The surface this nanobody covers is made of several short strands, the end of a helix and the C-terminal tail of its target, an NfeD-like C-terminal domain-containing protein from Pseudonocardiaceae. Small and hydrophobic side chains fill much of the patch, with charged ones among them.

Target: MRAVDRSGAPDDPADPPVREPGRPRRTGAAEQATVHTMHADGSVTLLSDGGVLFDAGAAAVAEGGWRALRPGQRVTVLRRGRVVVAVVHPV

Starting nanobody: QVQLAESGGGLVQPGGSLRLSCSASGGTLPLIYQGWYRQAPGKQRELVASILDGGGDRTNYADSVKGRFTISRDNVEKRVYLEMNNLKPEDTAVYYCNAFDGVELYWGQGTQVTVSS

Predicted starting complex, target first:
């Protein structure tokens, strides 16, 4: 799987590298977040519950089937390490 | 790589019931997030139900199906189910499952559900 490109401010929390031979990384996660801004290129800035802004690329947004996301909207972020793979409906 | 396969679709009368099943094969990682989506002709794909791995299985449902549909899963067999009761013509759609294994979000090929007199 290849991460989609991101635009906007960098966000570099220290994530661990791939740990297990022949396996995807254990950094996979599903977490709740709040939409901060939907951008014209289809990407989105999200706010973590810990108060950190981060970006999801247009492909990750499209994977969830969204036409538009609105500020304040709750979503589930599916990520592999720092890479947002998909933005889907909240759980 | 994970492959997902839906089954259990078919033709049913209004008020009837169906149970959809989604089986996952080809992967070794636990599935963190699984969901059911549906798409009727000419419409956008929409969420039906989702379930998050968390020991107690946190679930979410579209308002249009609350009280009628139930998502559940069997972690040992890597299956997720959608129990659909009191079906209505507006539930007619192709139903897709998806699953996230911490690396990628996978989609099944879909199973047709038709609710008609």

Residues are numbered sequentially along each chain, without an antibody numbering scheme. All the structures and binding outcomes here come from computation, and none has been measured.

At the start, the binder's CDR1 lies against target G28, L78, V88 and V91. CDR2 and the nearby framework meet the target's tail, H89 to V91, while CDR3 covers target E63, L78, R79, R80 and V85. Each candidate makes one or two swaps in the binder and is compared with the reference, the leading design at that point, which is initially the starting nanobody.

## Candidate 1: G102H

Binder G102, in CDR3, only grazes target G28, R79 and R80. With histidine in its place, predicted affinity decreases sharply. The candidate has no reliable docked structure, so there are no new contacts to read. The ring may be too bulky, or the loop may need a backbone shape that glycine adopts more easily.

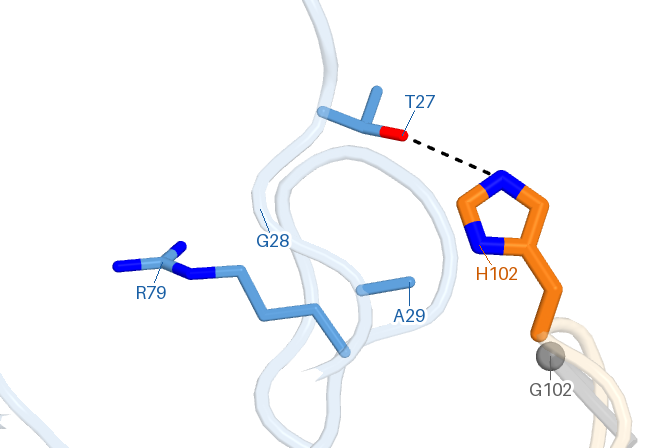
G102H near target T27, G28, A29 and R79, with the old side chain in gray, the new one in orange and target residues in blue, as in all the close-ups. Here and below, any dashes link polar atoms that lie close in one sampled model; the text goes by what most predictions agree on, which may be fewer bonds.

## Candidate 2: L52V

This swap shortens a CDR2 leucine that rests against target V91. Predicted affinity is essentially unchanged, and the reference stays. Valine still reaches V91, while binder I32 picks up target A29 and binder Y33 loses V91. The full length of leucine seems unnecessary here.

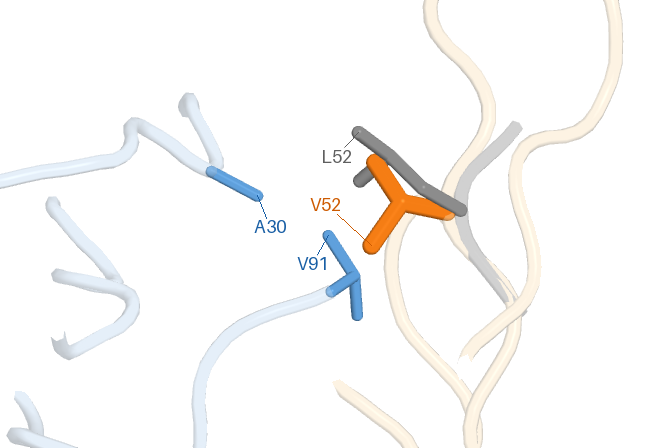
L52V beside target A30 and V91, with the old binder overlaid on the new pose.

## Candidate 3: I32P

In CDR1, I32 sits against target G28. Proline here is expected to hurt badly, and the model cannot place the binder with confidence. Proline restricts the backbone and offers less reach than isoleucine, either of which could unseat the loop.

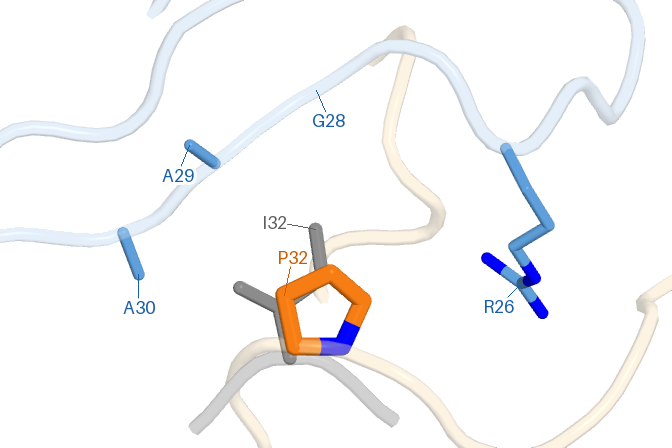
I32P with target R26, G28, A29 and A30.

## Candidate 4: L105K

Lysine replaces the CDR3 leucine that touches target E63 and L78. The candidate underperforms in silico by a wide margin and has no dependable pose. A positive charge near E63 looks attractive on paper, but the leucine also covers a hydrophobic side chain, and putting a charge there probably costs more than it returns.

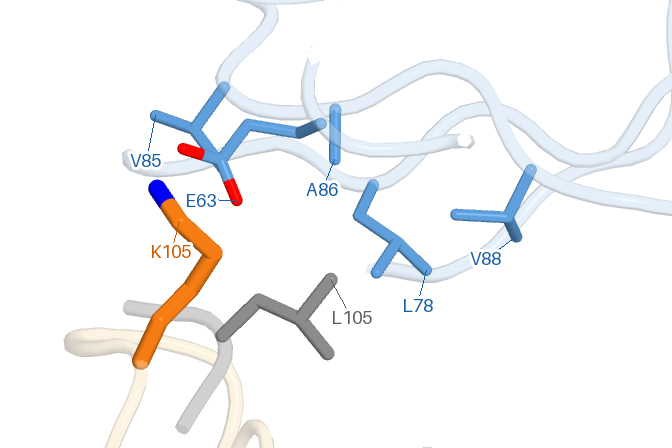
L105K among target E63, L78, V85, A86 and V88.

## Candidate 5: L52A and V103E

Binder L52 contacts target V91, and V103, in CDR3, leans on target R80. With both swapped, predicted affinity increases, and this candidate becomes the reference.

A52 keeps the contact with V91. E103 stays against R80 and adds a hydrogen bond to it involving the backbone. Elsewhere, binder I32 gains target A29, and binder Y33 and Y37 hydrogen-bond to target H89, Y33 through that residue's backbone. Binder R58 loses its bond to the V91 backbone. An acid plausibly suits the neighborhood of R80, and alanine may let the tail settle closer, but neither swap is tested alone, so the credit cannot be assigned.

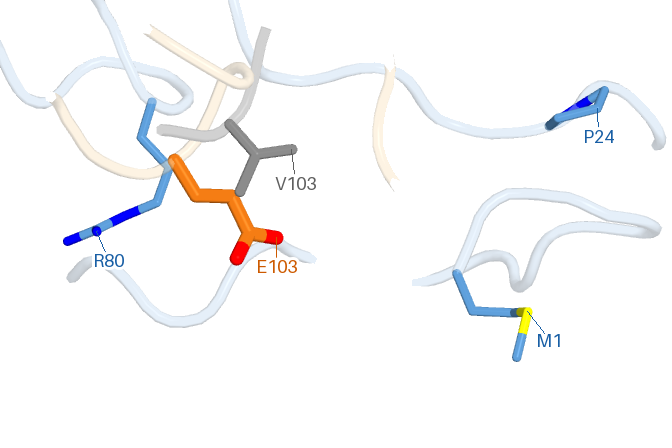
V103E, one of the two swaps, with target M1, P24 and R80.

## Candidate 6: I51L

CDR2 residue I51 makes only marginal contact with target V91. Changing it to its isomer leucine is expected to hurt. The new side chain is just as peripheral, so the contacts do not explain the loss. The altered branching may affect how the nanobody supports its own loop.

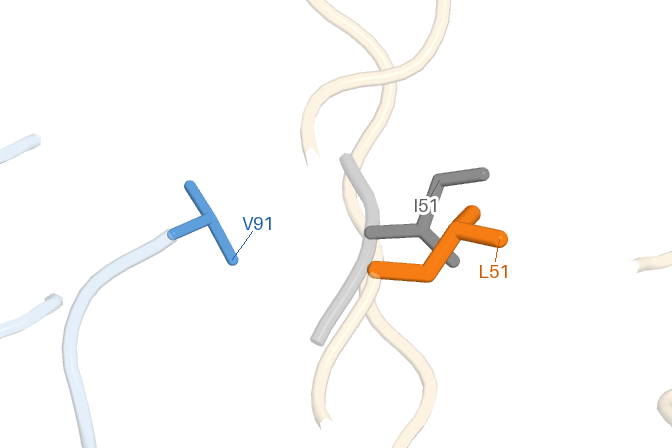
I51L and target V91.

## Candidate 7: Y33T

In the reference, Y33 of CDR1 spans target T76, L78, V88 and V91 and hydrogen-bonds to the H89 backbone. Threonine brings a large decrease in predicted affinity, with no convincing binding mode. It retains a hydroxyl, but is presumably much too short to cover the hydrophobic surface under the ring.

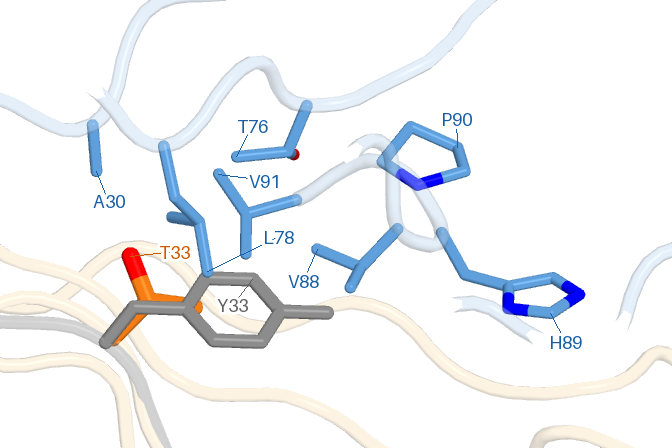
Y33T overlaid on the earlier design's pose, with target A30, T76, L78, V88, H89, P90 and V91.

## Candidate 8: I32D and S50I

Binder I32 now touches target G28 and A29, while S50, in CDR2, hydrogen-bonds to the backbone of target P90. Together the swaps underperform the reference in silico.

The binder shifts on the target. D32 keeps only A29, and I50 lies against H89 and V91 without the serine's hydrogen bond. Binder Y33 loses V91, and binder N60 loses its close fit with P90 and V91. Either the charge at 32 or the bulk at 50 could be responsible.

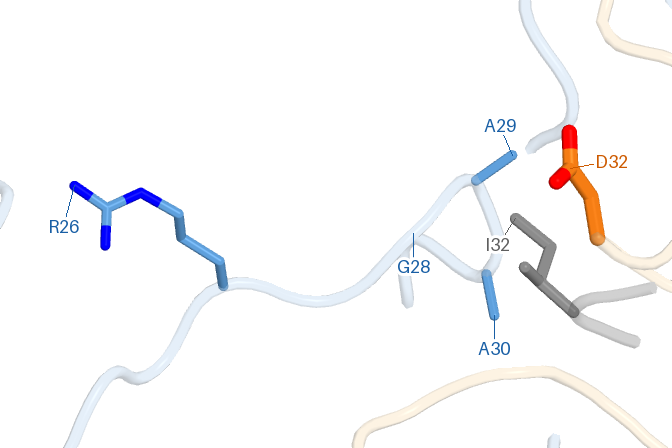
I32D, one of the two swaps, near target R26, G28, A29 and A30.

## Candidate 9: G102S

Serine adds a small polar side chain to binder G102, which skims target T27, G28, R79 and R80. Predicted affinity falls steeply, and no trustworthy pose emerges. Since even this small addition is costly, the loop probably depends on glycine's flexibility or has very little room.

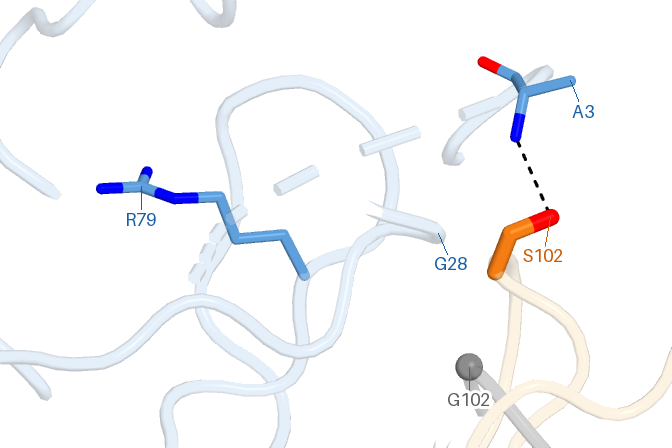
G102S with target A3, G28 and R79.

## Candidate 10: L105R

Here arginine replaces binder L105, which still lies against target E63 and L78. The swap is expected to hurt severely. As with lysine, the binder's placement is uncertain, which suggests that a possible pairing with E63 cannot make up for losing leucine's hydrophobic fit.

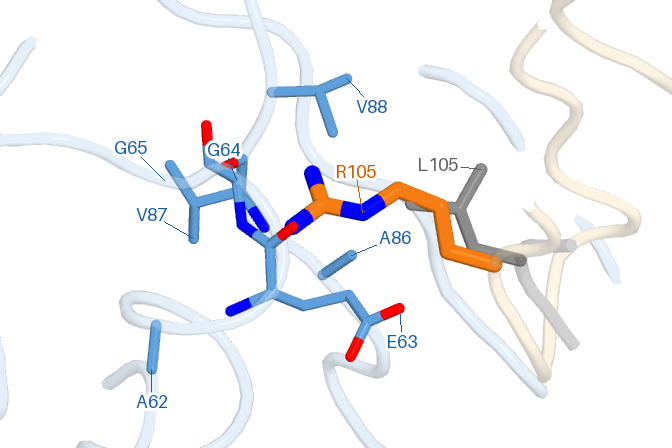
L105R overlaid on the earlier design's pose, near target A62, E63, G64, G65, A86, V87 and V88.

## Candidate 11: I32H

Histidine takes the place of binder I32 and its contacts with target G28 and A29. This candidate falls far short of the reference in silico and yields no well-defined complex. Glycine and alanine present a flat surface that likely suits an aliphatic side chain better than a polar ring.

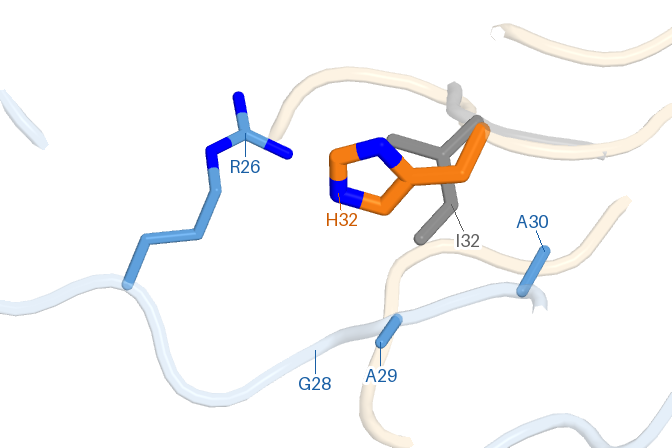
I32H overlaid on the earlier design's pose, beside target R26, G28, A29 and A30.

## Candidate 12: G54F

G54, in CDR2, has no consistent contact with the target. Phenylalanine here outperforms the reference in silico, and the swap is carried forward alongside L52A and V103E.

The ring lies across target A30, E31, Q32 and V91, and binder R58 regains its hydrogen bond to the V91 backbone. The likely benefit is extra buried surface, since a position that contributed little now bridges a target strand and the tail.

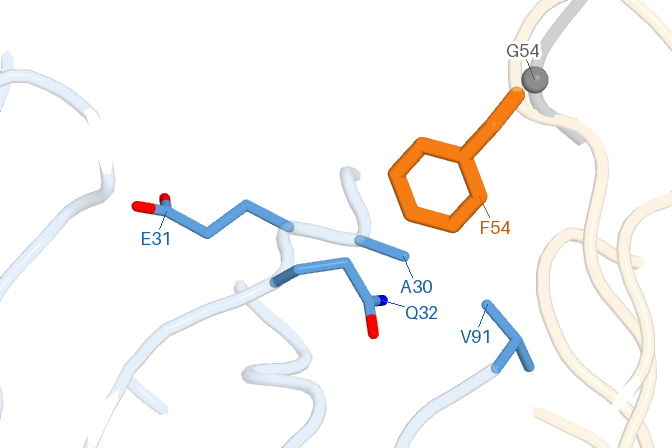
G54F against target A30, E31, Q32 and V91.

## Candidate 13: Y33K

This swap puts lysine at binder Y33, which covers target T76, L78, V88 and V91 and bonds to the H89 backbone. Predicted affinity decreases heavily, and the model finds no credible pose. Lysine has the length that threonine lacks, but neither has a broad ring, which appears to be what this hydrophobic patch needs.

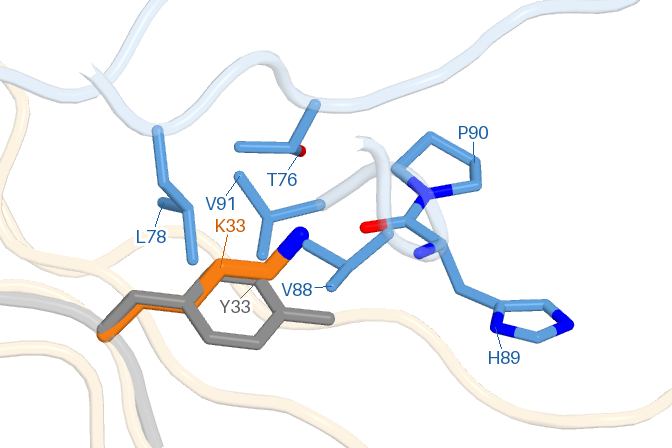
Y33K overlaid on the earlier design's pose, with target T76, L78, V88, H89, P90 and V91.

## Candidate 14: L105Y

Binder L105, next to target E63 and L78, becomes an aromatic residue. The result is a large drop in predicted affinity. The candidate does dock, with Y105 touching L78 and V88, but the E63 contact is gone and binder Y37 no longer rests on target H89. Taken with lysine and arginine, this suggests that leucine's size and shape matter as well as its lack of charge.

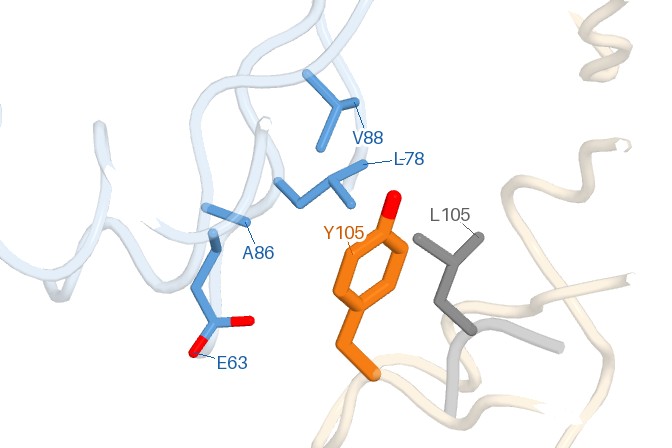
L105Y among target E63, L78, A86 and V88.

## Candidate 15: I32V

Valine trims one carbon from binder I32, which in the current reference touches target G28, A29 and A30. The swap is expected to hurt. V32 keeps A29 and A30 but misses G28, and neighboring binder Y33 loses its bond to the target H89 backbone. Isoleucine's extra reach seems to help seat CDR1.

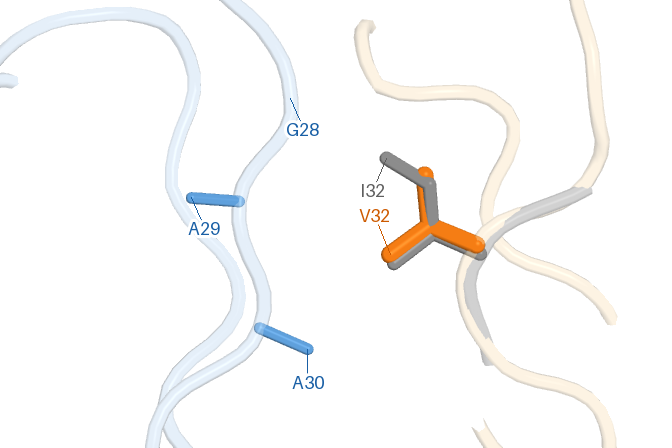
V32 replacing I32 in the I32V swap, beside target G28, A29 and A30.

## Candidate 16: R58E

R58, in CDR2, touches target V91 and hydrogen-bonds to its backbone, while also sitting near the like charge of target R74. With the charge reversed, the candidate underperforms in silico.

E58 still touches V91, but the hydrogen bond is lost. Arginine can donate to a backbone oxygen and glutamate normally cannot. V91 also ends the modelled chain, so its terminal carboxylate may repel an acid. These effects apparently outweigh any relief near R74.

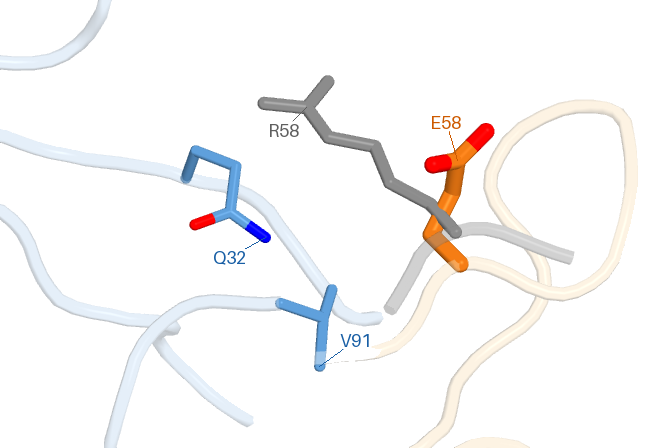
R58E with target Q32 and V91.

## Candidate 17: S50D

Aspartate replaces binder S50, the hydrogen-bond partner of the target P90 backbone. Predicted affinity increases, making this the new reference.

D50 only brushes target V88, H89 and V91, and the bond to P90 disappears. Binder Y37 gains target G64, but Y33 and Y37 both lose their hydrogen bonds to H89, and Y33 loses target T76. The contacts do not account for the improvement, a reminder that tallying hydrogen bonds is a poor way to judge a design.

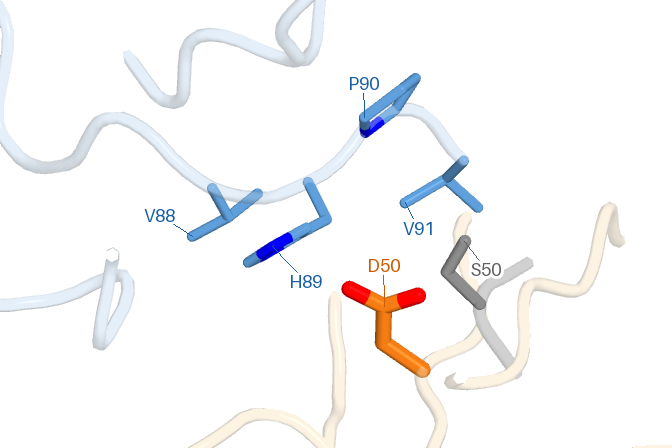
S50D near target V88, H89, P90 and V91.

## Candidate 18: G102S

Serine is tried again at binder G102, now in a reference that includes G54F and S50D and where the glycine lightly touches target G28, R79 and R80. It underperforms in silico, though less severely than before, and is not kept.

This time the candidate holds a pose. S102 has only faint contact with R79 and R80, and binder I32 loses target G28. The later background may cushion the change, but the predictions still prefer glycine.

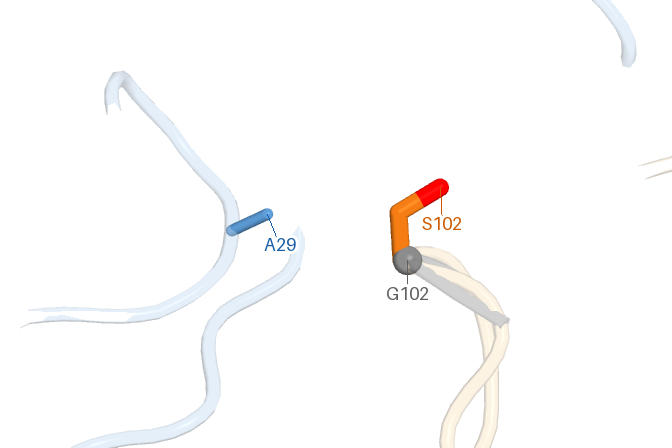
G102S near target A29, with the old binder overlaid on the new pose.

## What this target wants from a binder

The best design overall is candidate 17, carrying S50D, L52A, G54F and V103E. It far outperforms the starting nanobody in silico, and its interface is predicted with confidence.

Final nanobody: QVQLAESGGGLVQPGGSLRLSCSASGGTLPLIYQGWYRQAPGKQRELVADIADFGGDRTNYADSVKGRFTISRDNVEKRVYLEMNNLKPEDTAVYYCNAFDGEELYWGQGTQVTVSS

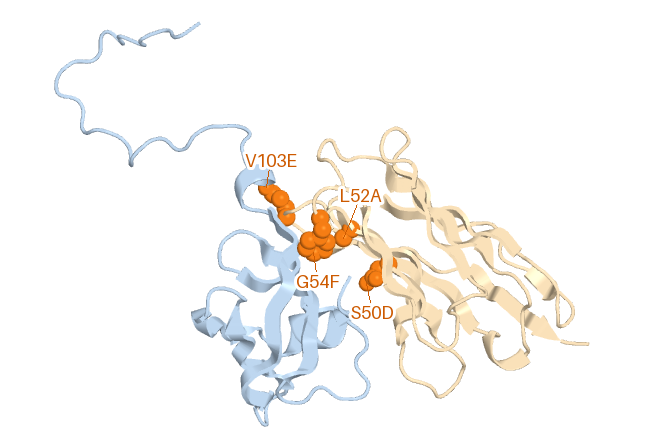
The whole final complex, with the target in pale blue, the binder in pale orange and the side chains that differ from the start as orange spheres.

The predictions favor a closely fitted hydrophobic center. Binder Y33 supplies an aromatic ring over target L78, V88 and V91, and I32 supplies a full-length branched side chain against target R25, G28 and A29. Leucine is preferred at binder 105, beside target E63. Binder F100 covers target L78, R79 and V85, though it is never varied.

Around the target's tail, the predictions favor phenylalanine at binder 54, extending coverage over target A30, E31 and Q32, and arginine at 58, bonding to the V91 backbone. A small side chain suffices at binder 52, and aspartate beats serine at 50 for reasons that remain unclear.

At the edges, the modelled complex has acidic binder residues facing target R80: E103, which arrives together with A52, and the original E104, which forms a salt bridge. The framework contributes too, with binder R45 bonding to the backbone of target A62 and E63, W107 to E63, and N60 to the P90 backbone. None of these framework residues is tested.

The predictions disfavor giving up the ring at binder 33, putting a positive charge or tyrosine at 105, and replacing G102 even with serine. They also disfavor proline, histidine or valine at 32, leucine at 51 and glutamate at 58. The clearest modelled gain from new contacts comes from covering additional target surface while leaving the hydrophobic center intact.